User: The target is a DUF1987 domain-containing protein from an unclassified Pseudomonas.

Target sequence: MDNVYIEATATSPEIDFRFDQNLLSMKGESYPENAAAFYSPIVEQLRTYLAGKEGATITANIALAYFNSSSTKMLFSIFDALDQCAEDGNGIEVNWYYDEEDETIFEFGEELKADFTSIVFNDRPITT

Starting nanobody, numbered sequentially like the target: QVQLQESGGGLVQAGGSLRLSCAASGSTSSIKETGWYRQAPGKEREFVAAISREGNTYYADSVKGRFTISRDNAKNTVYLQMNSLKPEDTAVYYCAVDVSFRDGLDYWGQGTQVTVSS

Predicted complex (target, then binder):
Amino acid sequence: MDNVYIEATATSPEIDFRFDQNLLSMKGESYPENAAAFYSPIVEQLRTYLAGKEGATITANIALAYFNSSSTKMLFSIFDALDQCAEDGNGIEVNWYYDEEDETIFEFGEELKADFTSIVFNDRPITT
Amino acid sequence: QVQLQESGGGLVQAGGSLRLSCAASGSTSSIKETGWYRQAPGKEREFVAAISREGNTYYADSVKGRFTISRDNAKNTVYLQMNSLKPEDTAVYYCAVDVSFRDGLDYWGQGTQVTVSS
């Protein structure tokens, strides 16, 4: 399974999935004109990478300064894949980075935490 | 159900200002985020700005420093103050609301035309 790297743009985040290191990263802002077109190939590649894993340890670092509602929907698909992998006998750790003053990004993280209970979800407030 | 009505569009010279309004009615207490989007002829609809229920505001890079989103909760109305307008800002502007993070943007207004002449 080849690693996935997508360079950030003004409307879409950097995607850096180092599958050979079990290290996943998303960074930037997300409001692409077509969120499904941007994210669906990424979700498919992620699901392929996660399929059949047992006893693996995977770390995801998510540092999204903003994401609009269409991106929010696709983030739920990403977290669903990670949570299923955790249920299949893997250690999934998510580091959720957010501006400590941004209540909205924090509250979205709380919804993910409530919906996806098999992953280890770490709040990572940052000062900006 | 949420209904949205945009207003405030029009024709303005480059460098000018307009203020758009998005009045919401119906089940407005369920709104989690209100956003402005725009669509120029022959282009896809693009994000402009958003304001969350908590009051956090977010802007596309192309409008940062020129546009300001704000809300009057007593009137259930969200505003977009557009300053230093450019011909490239010419578009139909839509407001839209999100009532569920999982489902995305649920309700859209009819749109208001903004035309910036050079």
């Amino acid at each position: 399974m080849d690693n996935v790297y997508i360079e950030a743009t003004a409307t879409s985040p950097e995607i850096d999935f180092r599958f050979d290191q079990n290290l996943l990263s998303m960074k930037g802002e997300s409001y692409p004109e077509n969120a499904a077109a941007f994210y669906s190939p990424i979700v498919e590649q992620l699901r392929t990478y996660l399929a059949g894993k047992e006893g693996a340890t995977i770390t995801a670092n998510i540092a999204l300064a903003y994401f609009n509602s269409s991106s929010t929907k696709m983030l739920f698909s990403i977290f669903d894949a990670l949570d299923q992998c955790a249920e299949d006998g893997n250690g999934i750790e998510v580091n959720w980075y957010y501006d400590e003053e941004d209540e909205t990004i924090f509250e979205f993280g709380e919804e993910l935490k409530a919906d996806f209970t098999s992953i280890v979800f770490n709040d990572r407030p940052i000062t900006t | 159900q949420v209904q949205l009505q945009e207003s405030g569009g029009g024709l303005v010279q480059a460098g000018g200002s307009l203020r758009l309004s998005c009045a919401a009615s119906g089940s407005t207490s369920s709104i989690k985020e209100t956003g402005w989007y725009r669509q120029a002829p022959g282009k896809e609809r693009e994000f402009v700005a958003a304001i969350s229920r908590e009051g956090n505001t977010y802007y596309a890079d192309s409008v940062k420093g020129r546009f300001t989103i704000s809300r009057d909760n007593a009137k259930n109305t969200v505003y977009l103050q557009m300053n230093s307008l450019k011909p490239e800002d010419t578009a139909v502007y839509y407001c839209a609301v999100d009532v569920s993070f999982r489902d995305g943007l649920d309700y859209w207004g009819q749109g208001t035309q903004v035309t910036v002449s050079s």

Expert: All structures and binding outcomes here are computed predictions, not measurements.

User: Is binding preserved, improved, or reduced following Y58L/F101L in the nanobody?

Expert: Greatly reduced, by prediction. In the parent, the best design so far, Y58 lies against target Y66 and hydrogen-bonds to D102, while the binder's F101 rests on target T72, F108 and E111. The variant has no reliable pose. Leucine may be too small to replace these rings, though either substitution could be responsible.

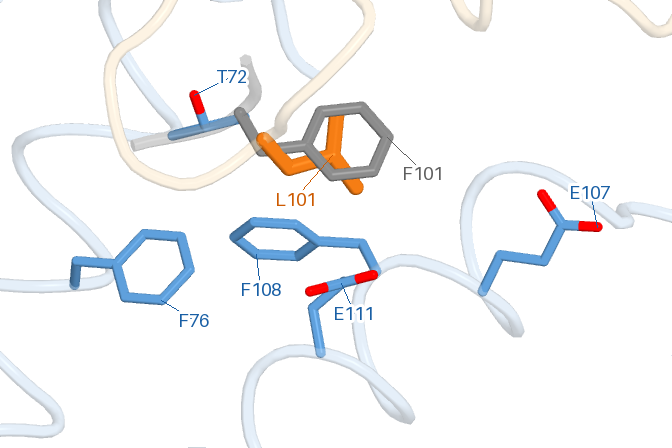
F101L beside target T72, F108 and E111, with the old side chain gray, the new one orange and target residues blue. Each close-up shows one of several predicted models, with close polar atoms joined by dashes; the text counts only contacts that most of the models share.

User: Describe how E33I/R102W binds compared with the parent.

Expert: It is predicted to bind far more weakly. Binder E33 hydrogen-bonds to target Y66, and binder R102 contacts target F76 and forms a salt bridge with D115. No dependable pose emerges, but isoleucine's side chain cannot hydrogen-bond and tryptophan carries no charge.

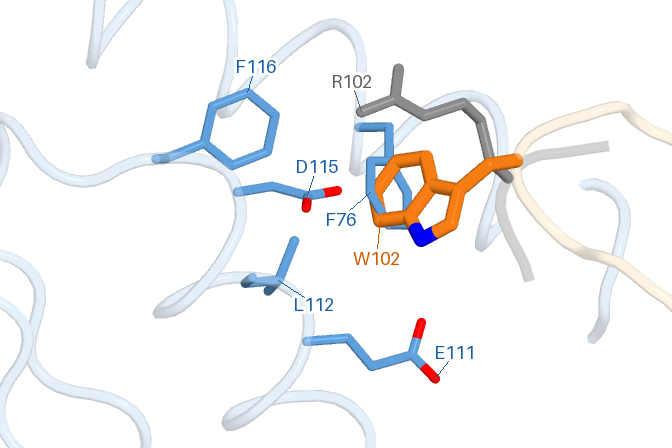
R102W, overlaid on the parent's pose, near target F76 and D115.

User: Would Y59W/R102P make it bind any differently?

Expert: Yes, much more weakly in the model. Binder Y59 only grazes target Y31, whereas proline removes the charge that pairs with target D115 and may constrain the CDR3 loop. That makes R102P the likelier cause, although the variant's placement is uncertain.

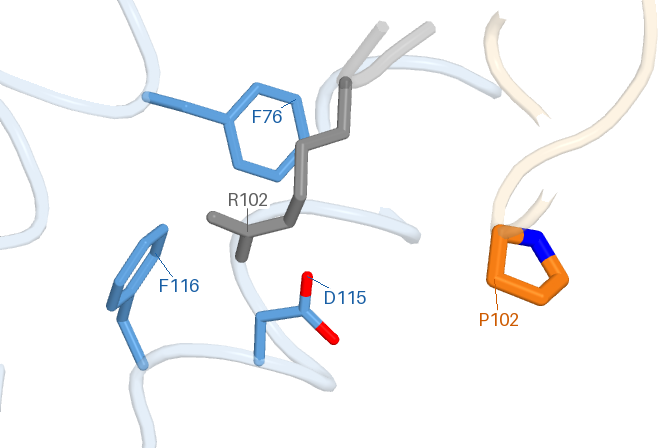
R102P, superimposed on the parent's pose, beside target F76, D115 and F116.

User: Should Y58G/R102N go into affinity maturation?

Expert: No; it seems to undermine predicted binding severely. Glycine removes the ring that meets target Y66 and D102, and asparagine cannot form a salt bridge with target D115. With no trustworthy pose, their shares of the loss are unclear.

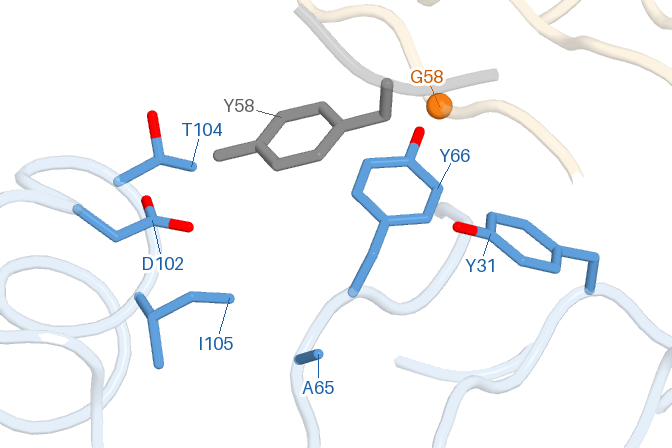
Y58G with target Y31, Y66 and D102.

User: Is E33S/F101L worse at binding than the parent?

Expert: Yes, it is predicted to be far worse. Serine may fall short of target Y66, and leucine offers target F108 less surface than phenylalanine does. Both explanations are inferences, since the model cannot place the variant reliably.

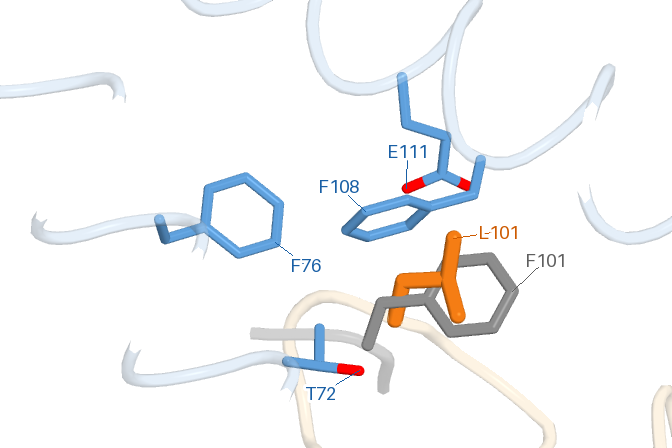
F101L among target T72, F76, F108 and E111.

User: Does A50V/F101T hurt binding?

Expert: Yes, it hurts predicted binding badly. Binder A50 only brushes target Y66, while threonine at 101 gives up the ring lying on target T72, F108 and E111. Losing that ring plausibly matters more, but there is no clear pose, and crowding by valine remains possible.

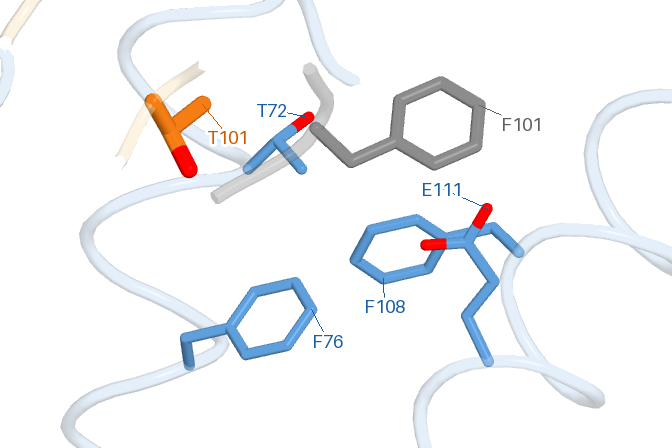
F101T, mapped onto the parent's pose, near target T72, F108 and E111.

User: Is binding preserved, improved, or reduced following E33D/S52Y?

Expert: Sharply reduced, by prediction. Aspartate keeps the charge but has less reach toward target Y66. Binder S52 hydrogen-bonds to target T104 at close range, where tyrosine may not fit. The new contacts are unresolved, and the starting design remains the parent.

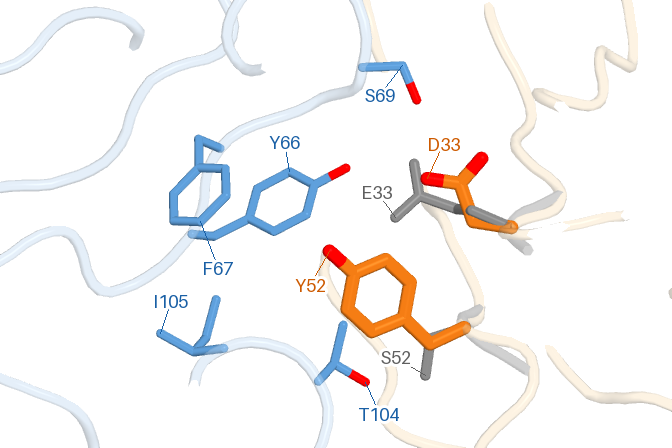
S52Y and E33D, overlaid on the parent's pose, with target Y66, S69 and T104.

User: Describe how Y58F/F101W binds compared with the parent.

Expert: It is predicted to bind more tightly, and becomes the parent. Binder F58 gives up the hydrogen bond to target D102 but lies against Y31 and Y66. The binder's W101 keeps phenylalanine's partners, adding target E107 and a backbone hydrogen bond with T72. Binder E33 also gains contacts with target N68 and S69. The larger ring may cover the target's helical surface better, though this round does not isolate it.

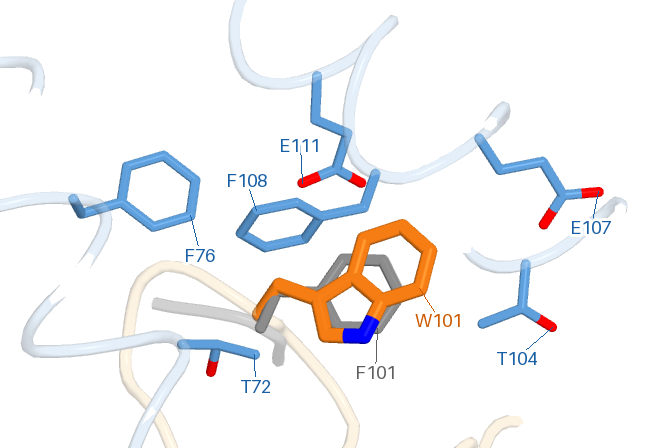
F101W with target T72, E107, F108 and E111.

User: Would F58L/Y59V bind any differently from this parent?

Expert: Yes, far more weakly in the model. Where F58 rests on target Y31 and Y66, leucine only skims target Y31, P32 and N68. Binder position 59 stays peripheral. The nanobody shifts, and its framework loses contacts with target E33 and N34, suggesting that a ring at 58 helps seat it.

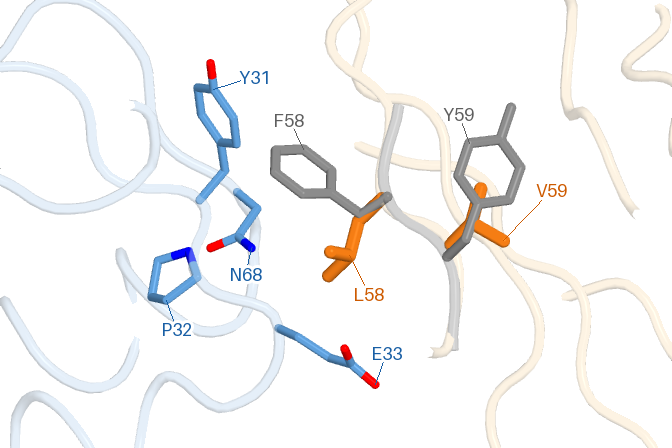
F58L and Y59V near target Y31, P32, E33 and N68, with the parent overlaid on the new pose.

User: Should E33A/Y59N go into affinity maturation?

Expert: No; it is expected to undermine binding heavily. Alanine cannot reproduce binder E33's hydrogen bonds to target Y66 and S69, while binder Y59 has only glancing contact with target T11 and Y31. That points toward E33A, without a credible pose to confirm it.

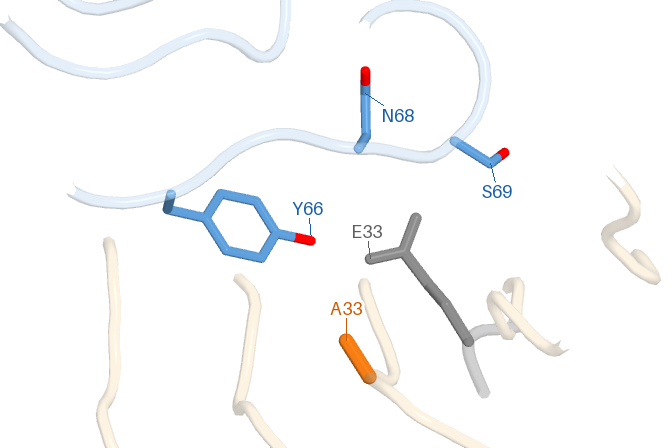
E33A beside target Y66, N68 and S69.

User: Is Y59F/D98L worse at binding than the parent?

Expert: Yes, much worse, as modelled. Binder F59 stays marginal, but L98 loses aspartate's hydrogen bond to target S69 and hardly meets that residue. The pose moves, costing binder W101 its hydrogen bond with target T72 and binder R102 its packing against target F76. Leucine may fit poorly here.

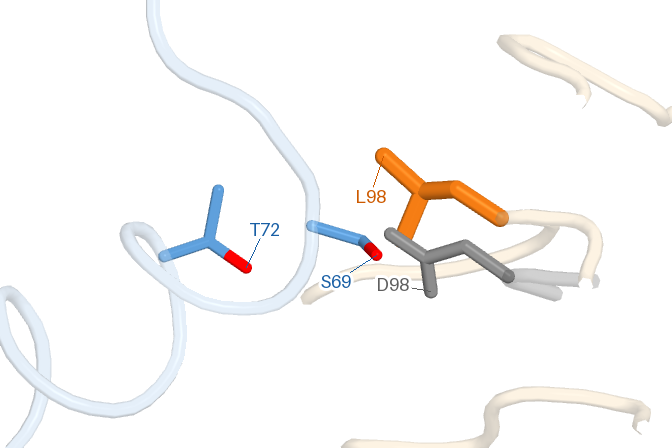
D98L next to target S69 and T72.

User: Does E33W/D98N hurt binding?

Expert: Yes, predicted binding falls steeply. Both original acids hydrogen-bond to target S69, and binder E33 also engages target Y66 and N68. Tryptophan may crowd this polar patch, and asparagine removes a charge, but the model settles on no convincing arrangement.

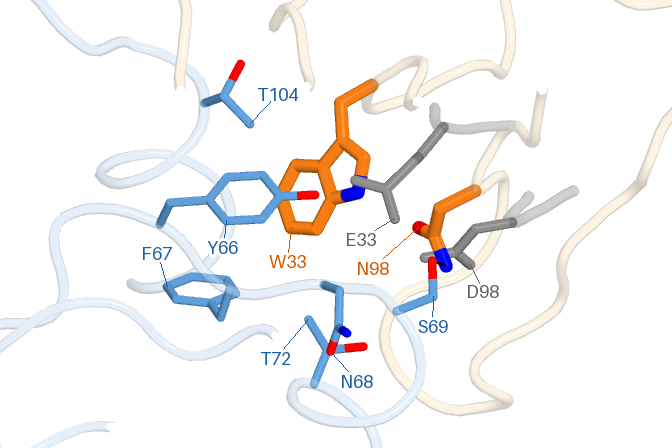
E33W and D98N with target Y66, N68 and S69.

User: Is binding preserved, improved, or reduced following F58Y/D98V?

Expert: Improved, by prediction, so the parent now carries D98V/F101W relative to the start. The restored tyrosine again hydrogen-bonds to target D102. Valine loses the hydrogen bond to target S69 but, unlike leucine, stays packed there, perhaps because it is more compact. As the pose adjusts, binder K32 pairs with target E111 and binder Y37 bonds to target N68, while binder E33 releases target N68 and S69. Neither substitution can take sole credit.

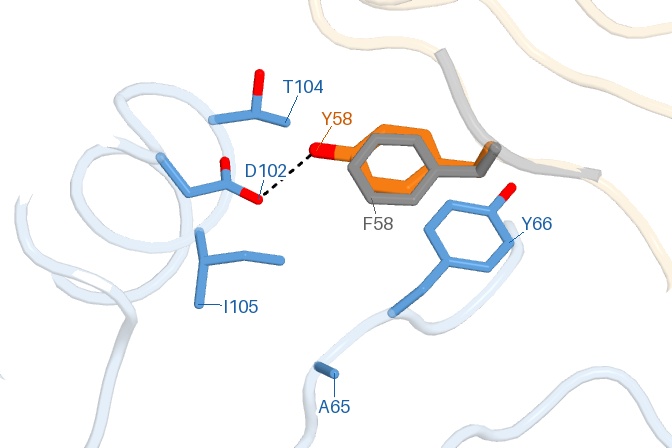
F58Y near target Y66 and D102, with the preceding parent superimposed on the new pose.

User: Describe how E54M/Y58R binds compared with that parent.

Expert: It is expected to bind far more weakly. Binder E54 contacts target E103 and hydrogen-bonds to T104, a bond methionine is unlikely to keep. Arginine could in principle pair with target D102, but it removes the ring against Y66. The variant's pose is undetermined.

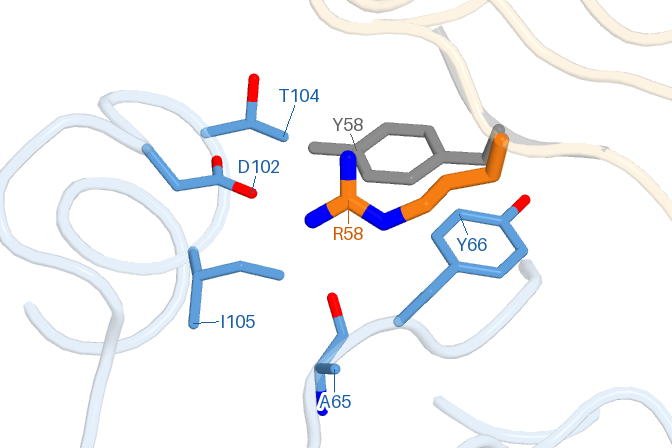
Y58R, placed on the parent's pose, beside target Y66 and D102.

User: Would E54P/W101M change binding at all?

Expert: Yes, modelled binding is much weaker. Proline loses the hydrogen bond to target T104 and scarcely reaches it. Methionine still meets target T72 and F108, but the nanobody shifts, breaking hydrogen bonds from its Y37 and S52 to target N68 and T104. New contacts elsewhere apparently do not compensate.

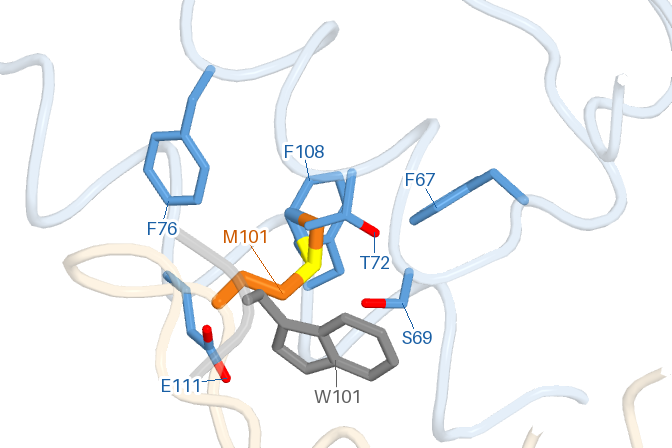
W101M among target T72, F108 and E111.

User: Should R53S/E54Y go into affinity maturation?

Expert: Yes; it seems to boost predicted binding, and both substitutions are kept. Binder position 53 has no persistent target contact before or after. The new Y54 gives up glutamate's hydrogen bond but spreads across target E103, T104 and E107. A neutral ring plausibly suits this acidic stretch better than another acid, though R53S may contribute indirectly.

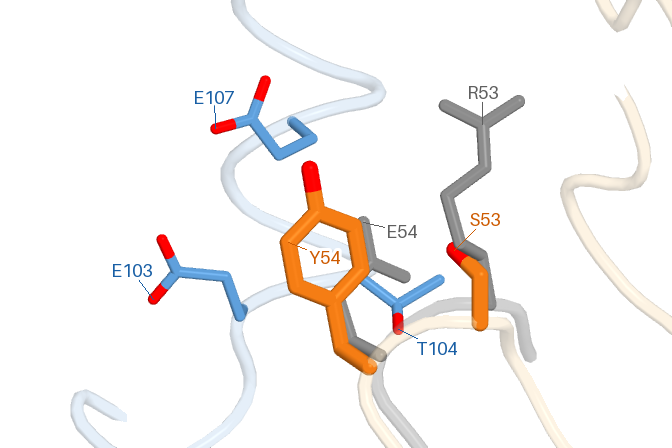
E54Y and R53S with target E103, T104 and E107.

User: Which design is best overall?

Expert: R53S/E54Y/D98V/F101W, which has a confidently modelled interface and is predicted to bind far better than the start.

Its sequence: QVQLQESGGGLVQAGGSLRLSCAASGSTSSIKETGWYRQAPGKEREFVAAISSYGNTYYADSVKGRFTISRDNAKNTVYLQMNSLKPEDTAVYYCAVVVSWRDGLDYWGQGTQVTVSS

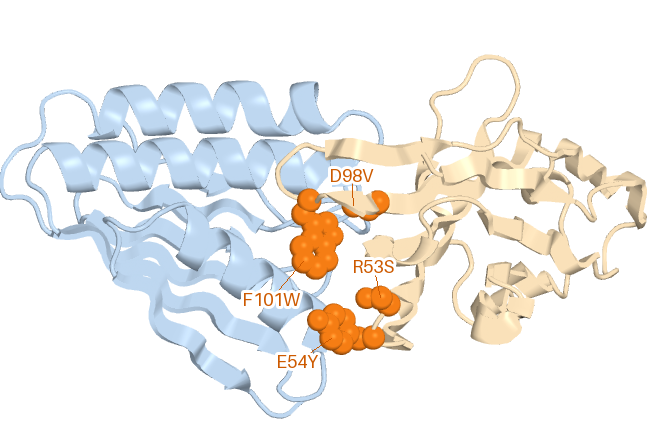
The whole final complex, with the target pale blue, the binder pale orange and side chains that differ from the start as orange spheres.

User: What does this target want from a binder?

Expert: The predictions favor three aromatic binder residues: tyrosine at 54 along target E103, T104 and E107; tyrosine, or possibly phenylalanine, at 58 against target Y66; and tryptophan at 101 on target T104, F108 and E111.

Around these, they favor positive charges at binder K32 and R102, facing target E111 and D115, and hydrogen bonds from binder E33 to target Y66, binder Y37 to target N68, and binder S52 and N56 to target T104. The binder's framework F47 covers target Y31 and Y66. Compact valine is acceptable at 98, and in the final model binder D106 supplies the hydrogen bond to target S69.

The predictions argue against nonaromatic residues at binder 58 or 101, replacing binder E33 or R102, bulk at 52, methionine or proline at 54, and leucine or asparagine at 98. Because every round pairs two substitutions, these preferences are inferences, firmest where they recur.